Engineer: The target is glucose-6-phosphate isomerase from the Parcubacteria group: MEVKTQLKNEKPDIKRSLKELRSVLYDQEWYKKAKNFIVYYVWRGVKKEGDLRYDITIIPPKMLGKEFPKTKGHKHLNNFQELITVLEGQAFYLSQWGKKNKINKIQVVKARKGDWIIMPANCDHLTINPAKKRLVMANWLSKKCKSDYSLFEKYQGAGYYYTKTGWLKNRNYAKITKLRFKKPLKSSPKNLDFLKK

The starting nanobody, numbered sequentially like the target, is: QVKLQESGGGLVQPGGSLRLSCASSVPLSSFYGLGWYRQAPGKQRELVAGILLRTIIKYADSVKGRFTISRDDAKNTVFLQMNSLTTEDTAVYYCNAKRLGDEGEEDYWGQGTQVTVSS

Backbone model:
Amino acid sequence: MEVKTQLKNEKPDIKRSLKELRSVLYDQEWYKKAKNFIVYYVWRGVKKEGDLRYDITIIPPKMLGKEFPKTKGHKHLNNFQELITVLEGQAFYLSQWGKKNKINKIQVVKARKGDWIIMPANCDHLTINPAKKRLVMANWLSKKCKSDYSLFEKYQGAGYYYTKTGWLKNRNYAKITKLRFKKPLKSSPKNLDFLKK
Amino acid sequence: QVKLQESGGGLVQPGGSLRLSCASSVPLSSFYGLGWYRQAPGKQRELVAGILLRTIIKYADSVKGRFTISRDDAKNTVFLQMNSLTTEDTAVYYCNAKRLGDEGEEDYWGQGTQVTVSS
Repeated sequence: MEVKTQLKNEKPDIKRSLKELRSVLYDQEWYKKAKNFIVYYVWRGVKKEGDLRYDITIIPPKMLGKEFPKTKGHKHLNNFQELITVLEGQAFYLSQWGKKNKINKIQVVKARKGDWIIMPANCDHLTINPAKKRLVMANWLSKKCKSDYSLFEKYQGAGYYYTKTGWLKNRNYAKITKLRFKKPLKSSPKNLDFLKK
Repeated sequence: QVKLQESGGGLVQPGGSLRLSCASSVPLSSFYGLGWYRQAPGKQRELVAGILLRTIIKYADSVKGRFTISRDDAKNTVFLQMNSLTTEDTAVYYCNAKRLGDEGEEDYWGQGTQVTVSS
């Protein structure tokens, strides 16, 4: 008897449209005139290891008006971390810490193919594609990880926007500290237990 | 514009082998996904093997250990090596390629090649 088998992840599991990012966009005047399109694509769980899943994200280089393409951004509930690697292109990984409209720490890791990033604990974070080519990245995270989008939705994104004229402060925050820049890891951590809780 | 052409099908005895080829009119690197599907008479088309982003390869459970998908970027060709064939592998085999174009997702199919496993 033939057993039919369906392969998971032939197509992206998540397709984030421009409309879904509306609340976090810098260039709102451009948005009013823009046609909807998919800003980034996610394949979830293309590999698995115990309680960890391996996801793939592609962010095409299509600009969001004056702003570079980005993920919507979120915080992980229960402070789950994730391990990220860049497979193609370049990425800026922004993380911020604070309370409500006050940002006490905000940092960016600039990464390229072969670099590894541990997403810091207890932060709201997002990914930016700053290049003219697509970004392809992968990440290990807990299957139990859930996302909270509320801070960025409330304050129209992170404390800074990356635009064609550079980094611009998001004036919807009452306090924003100066950006700090950190280097990525050049190899994967050998032990992934920090991703479990 | 994108054209996929399968070849290498035919009649083979149980236990035999075949190698399918799928020639692409454009570089394989333009696709995020490449795969082989099959459709037996009266059944739905099913994915047999796929490659995601050059390195993530998955197989249907029914073909694991027997079939191997591969790609040759210099020849713009995707292959399916089929070993230890059974009558249940009889189907039309289709090459599929997926990419992200300017207006979204694009999905391309070949015309298919018949594989018949019969004694």

Analyst: All structures and binding changes here come from computation, not measurement.

Engineer: What do R54V and I56F do in the binder's CDR2?

Analyst: They are predicted to improve binding, and both carry forward. Arg54 has no stable partner, whereas valine meets target Val136. Phe56 keeps isoleucine's contacts with target Val46 and Ile56, adding Lys47 and Tyr54. Both plausibly suit this largely hydrophobic strand surface, though the pose also shifts, bringing CDR1's backbone to target Arg134.

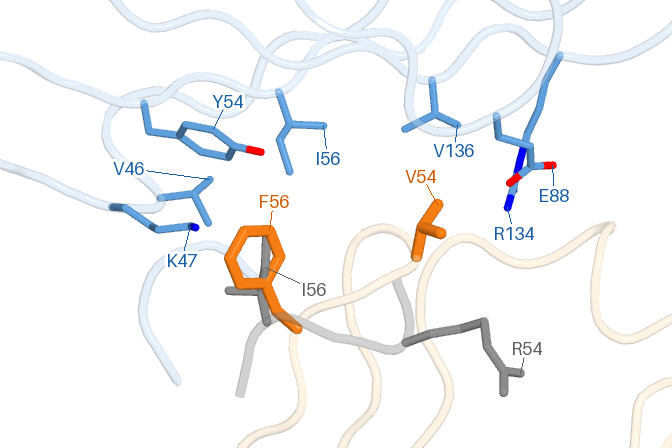
I56F and R54V near target Val46, Tyr54 and Val136, with old side chains gray, new ones orange and target residues blue. Throughout, dashed lines are the polar contacts of just the one model drawn; the text counts only contacts that most of the models share.

Engineer: How about L52R in CDR2, with L100Y and G101D in CDR3?

Analyst: They are predicted to impair binding greatly. Leu52 originally touches target Glu10, Leu100 rests against target Tyr41, Trp43 and Ile58, and Gly101's backbone hydrogen-bonds to Tyr41. The variant cannot be placed reliably, so crowding around Tyr41 is only a guess.

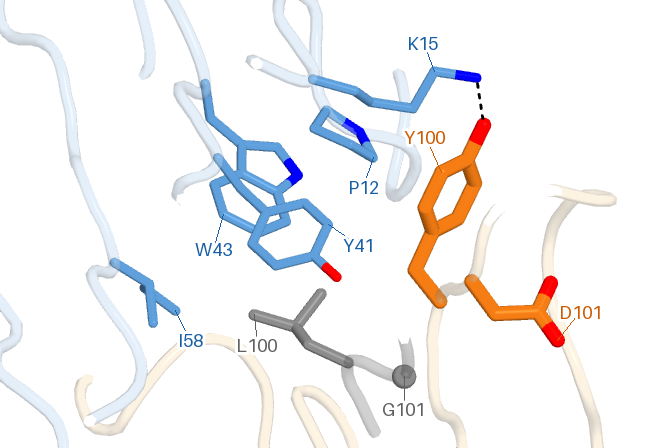
L100Y and G101D near target Tyr41, Trp43 and Ile58.

Engineer: And F31L in CDR1, with K98S and L100V?

Analyst: A large impairment of binding is predicted. Phe31's backbone bonds to target Arg134, Lys98 touches target Glu10, and Leu100 covers the aromatic patch. Shorter side chains might loosen these contacts, but the new arrangement is too uncertain to tell.

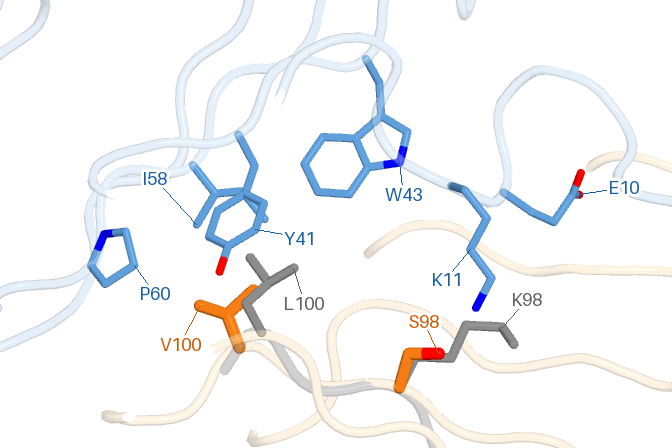
L100V and K98S near target Glu10, Tyr41 and Trp43.

Engineer: What if L100V comes with S29Y and V54A?

Analyst: This is predicted to impair binding severely. In a shifted pose, Tyr29 keeps serine's backbone bond to target Arg134. Ala54 loses target Val136, however, and Val100 retains target Tyr41 without Trp43 or Ile58. Both side chains seem too short.

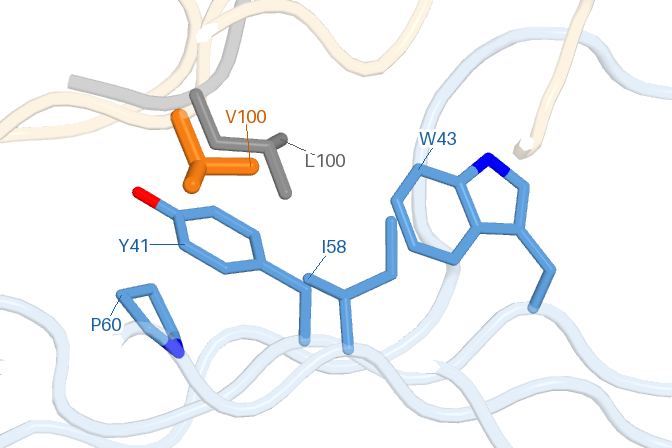
L100V near target Tyr41, Trp43 and Ile58.

Engineer: What about L52F and R99E?

Analyst: Predicted binding is essentially unchanged, so neither is kept. Phe52 adds target Leu7 to leucine's contact with Glu10, without evident benefit. Binder position 99 has no lasting partner with either charge.

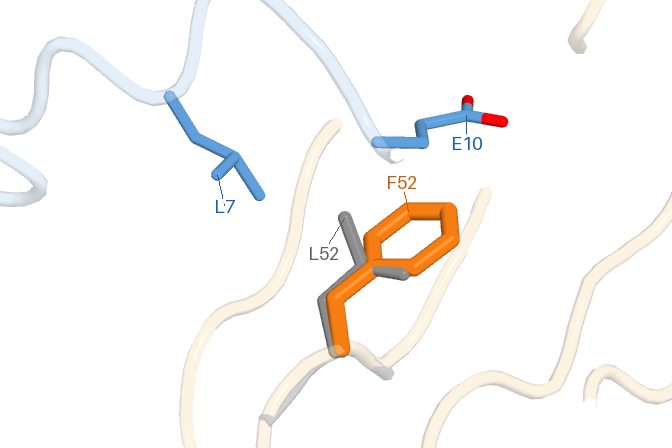
L52F beside target Leu7 and Glu10.

Engineer: How do L53D, F56G and G104L fare?

Analyst: They are predicted to impair binding sharply. Asp53 trades leucine's contacts with target Trp43, Val46 and Ile56 for a salt bridge to Arg134. Gly56 loses the ring's contacts, and Leu104 finds no steady partner where glycine grazed the target. The pose moves, and the salt bridge apparently cannot replace the lost hydrophobic contact.

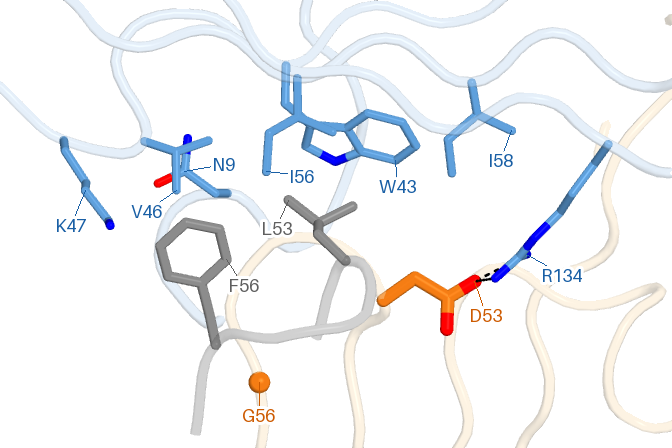
L53D and F56G near target Trp43, Val46, Ile56 and Arg134.

Engineer: And Y32H, D102M and E103D?

Analyst: The prediction is that they greatly impair binding. His32 keeps target Trp43 and gains Ile58, but loses tyrosine's hydrogen bond to Glu10's backbone. Asp102 touches target Phe37, pairs backbones with Ile38 and forms a salt bridge with Lys62; methionine instead lies against Pro61 and Lys62. Asp103 takes over the bridge, but the pose shifts and CDR1 releases target Arg134, so preserving that charge pair seems insufficient.

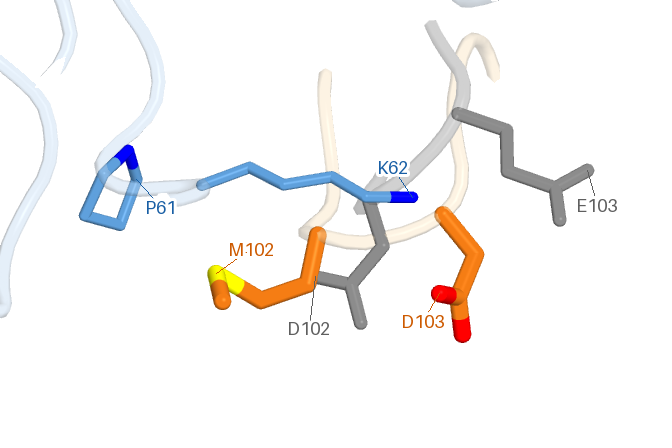
D102M and E103D near target Pro61 and Lys62, with the old binder laid onto the new pose.

Engineer: What happens with D102Y, E103V and E105Y in CDR3?

Analyst: Together they are predicted to impair binding heavily. Tyr102 keeps the backbone pairing but loses the salt bridge to target Lys62. Tyr105 gives up glutamate's bridge to target Lys15 and hydrogen-bonds to Lys11. Position 103 stays peripheral. Neutral residues probably suit these lysines less well than acids.

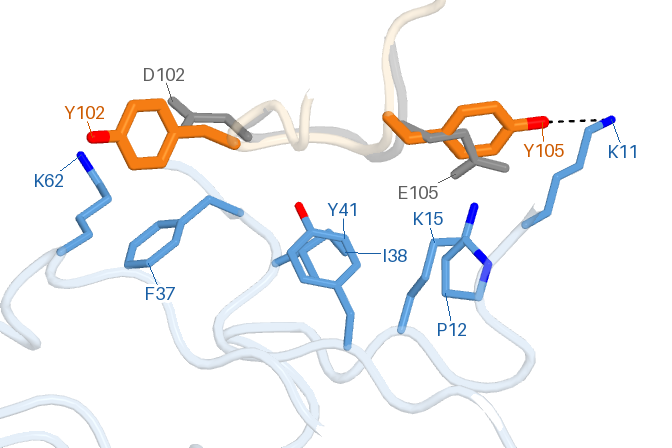
D102Y and E105Y near target Lys11, Lys15 and Lys62.

Engineer: How about L53I, K58T and D102W?

Analyst: Here too, a large impairment of binding is predicted. Ile53 keeps target Ile56 and gains Ile58, but leaves Trp43 and Val46. Thr58 retains target Leu7 without lysine's hydrogen bond to Lys8's backbone. Trp102 only skims aspartate's partners. Both loops lose contacts, so no single cause stands out.

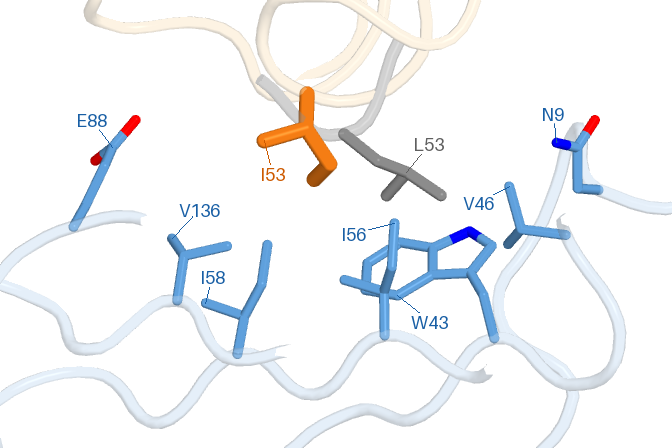
L53I near target Trp43, Val46, Ile56 and Ile58.

Engineer: And F31N with D102F?

Analyst: The pair is predicted to impair binding drastically. Phe31's backbone bond to target Arg134 and Asp102's bridge to target Lys62 cannot be followed, because the variant has no trustworthy placement. Phenylalanine, however, has no charge to offer that lysine.

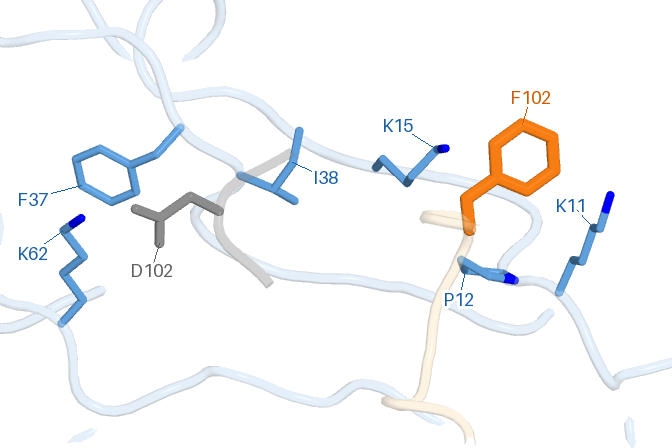
D102F near target Phe37, Ile38 and Lys62, with the variant laid onto the earlier pose.

Engineer: What do L52I, L53I and E103R give?

Analyst: They are predicted to improve binding, making this the best design so far. Ile52 still touches target Glu10, and this time Ile53 preserves leucine's contacts with target Trp43, Val46 and Ile56. Arg103, like glutamate, only brushes target Ile38. Gly104 gains a backbone hydrogen bond to target Tyr41, while binder Tyr37 and Lys98 release Glu10. These contacts don't clearly explain the gain.

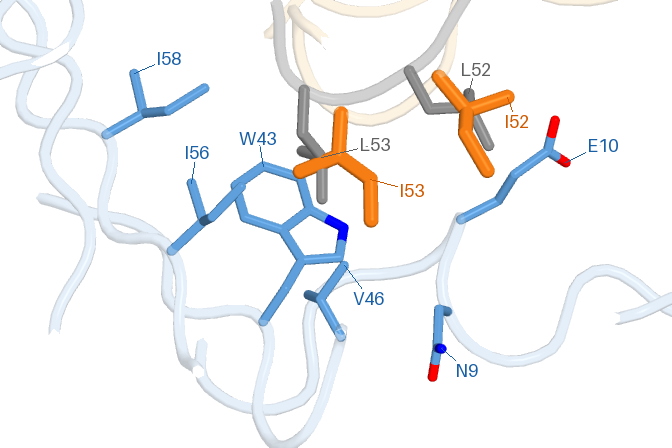
L53I and L52I near target Glu10, Trp43 and Val46.

Engineer: From there, what about Y32R, I52L and G104K?

Analyst: These are predicted to impair binding markedly. Arg32 keeps target Trp43 and bonds to Glu10's backbone, while Leu52 maintains the Glu10 contact. Lys104 loses glycine's bond to target Tyr41, and in the shifted pose Leu100 leaves Trp43. CDR3 may need glycine's compactness here.

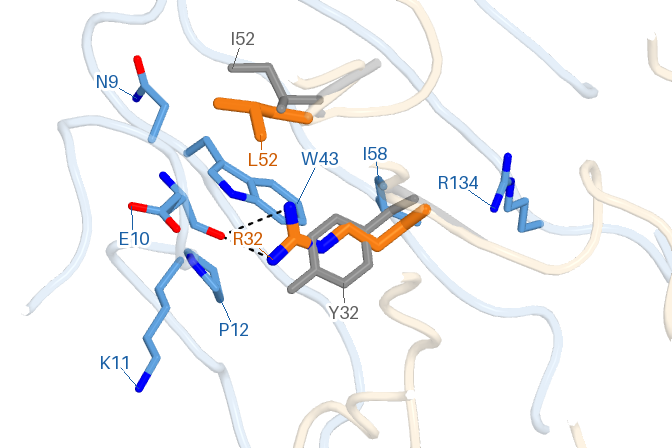
Y32R and I52L near target Glu10 and Trp43.

Engineer: And K58R with D102Y?

Analyst: That combination is predicted to impair binding. Arg58 settles against target Leu7, which lysine only grazes. Tyr102 preserves the contacts with target Phe37 and Ile38 but cannot form the Lys62 salt bridge, the likelier cost.

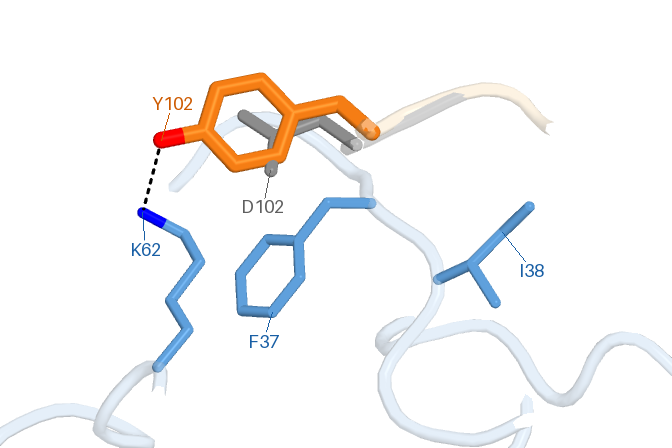
D102Y beside target Phe37, Ile38 and Lys62.

Engineer: How do S29Q and Y32R fare in CDR1?

Analyst: They are predicted to impair binding. Gln29 loses serine's backbone bond to target Arg134. Arg32 again touches target Trp43 and bonds to Glu10's backbone, but the pose shifts, separating Leu100 from Trp43 and Glu105 from target Lys15. Changing CDR1 may thus unsettle CDR3.

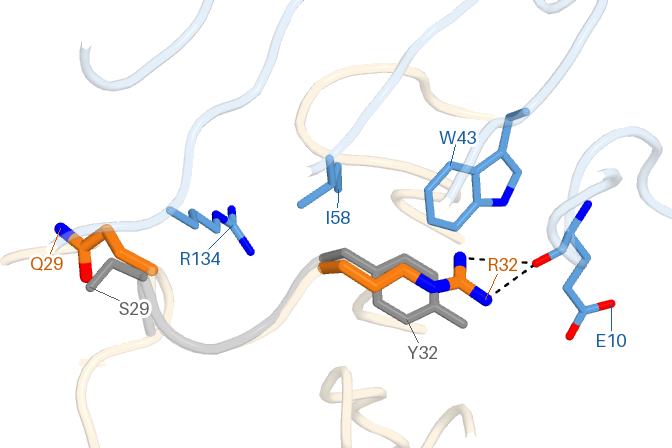
Y32R and S29Q near target Glu10, Trp43 and Arg134.

Engineer: What about S29Y and F31Q?

Analyst: They are predicted to impair binding profoundly. Both original residues bond to target Arg134 through their backbones, and the variant's position is unresolved. Phe31's ring may support the loop's shape, though the contacts don't show this.

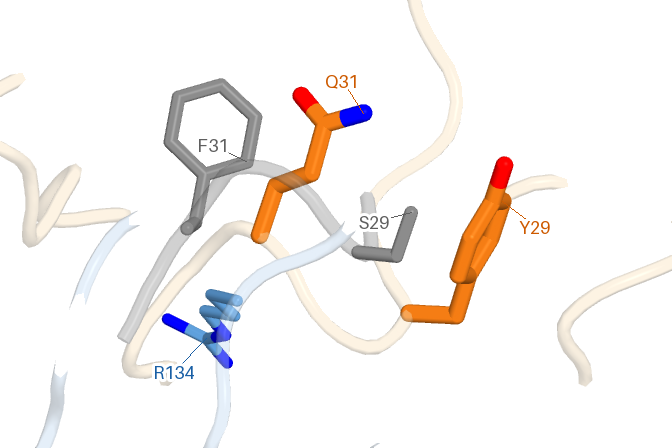
F31Q and S29Y beside target Arg134.

Engineer: And S30R, I53L and K58R?

Analyst: This design is predicted to improve binding, and all three are kept. Arg30, like serine, only grazes target Arg134, and Leu53 has the same partners as isoleucine. Arg58 lies along target Leu7 and Lys8 and hydrogen-bonds to Asn9, which may outweigh repulsion from Lys8. Tyr32 also regains its bond to target Glu10's backbone.

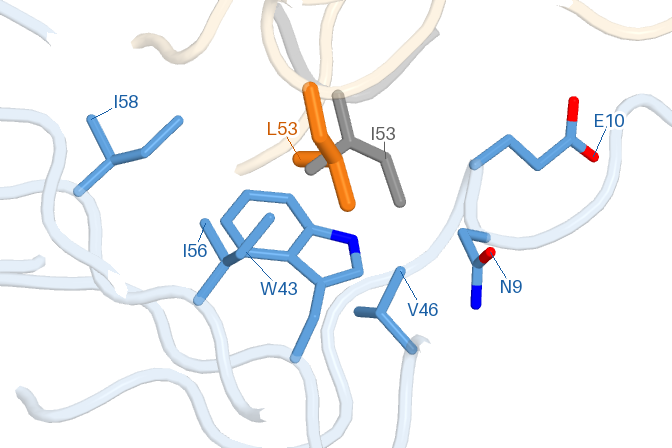
I53L near target Trp43, Val46 and Ile56.

Engineer: Which design is best overall?

Analyst: That one, with predicted binding greatly improved over the start. It carries S30R, L52I, R54V, I56F, K58R and E103R: QVKLQESGGGLVQPGGSLRLSCASSVPLSRFYGLGWYRQAPGKQRELVAGIILVTFIRYADSVKGRFTISRDDAKNTVFLQMNSLTTEDTAVYYCNAKRLGDRGEEDYWGQGTQVTVSS

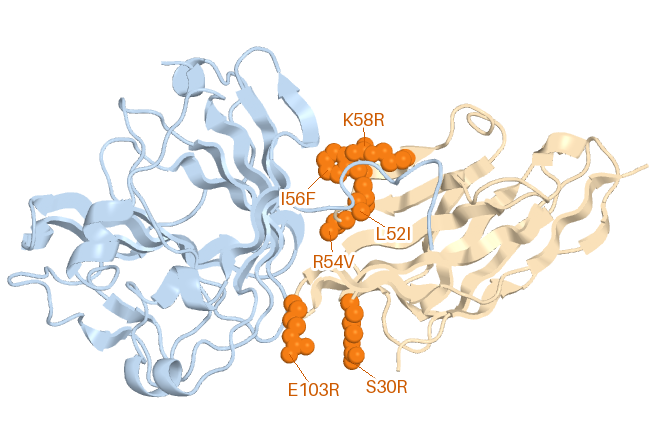
The final complex, with the target pale blue, the binder pale orange and side chains that differ from the start as orange spheres.

Engineer: What does this target want from a binder?

Analyst: The predictions favor hydrophobic side chains on its strands: leucine or isoleucine at binder position 53, Val54 against target Val136, Phe56 over target Val46 and Tyr54, and Leu100 across target Tyr41, Trp43 and Ile58. Around these, they favor acids at 102 and 105 facing target Lys62 and Lys15, and glycines at 101 and 104 bonding to Tyr41.

In CDR1, they favor Ser29 and Phe31, whose backbones hold target Arg134, and Tyr32 against Trp43. Ile52, Arg58 and the framework line the target's N-terminal stretch.

They disfavor shrinking the hydrophobic residues, removing those acids, enlarging those glycines or replacing Phe31. Because substitutions always come in groups, each preference remains an inference.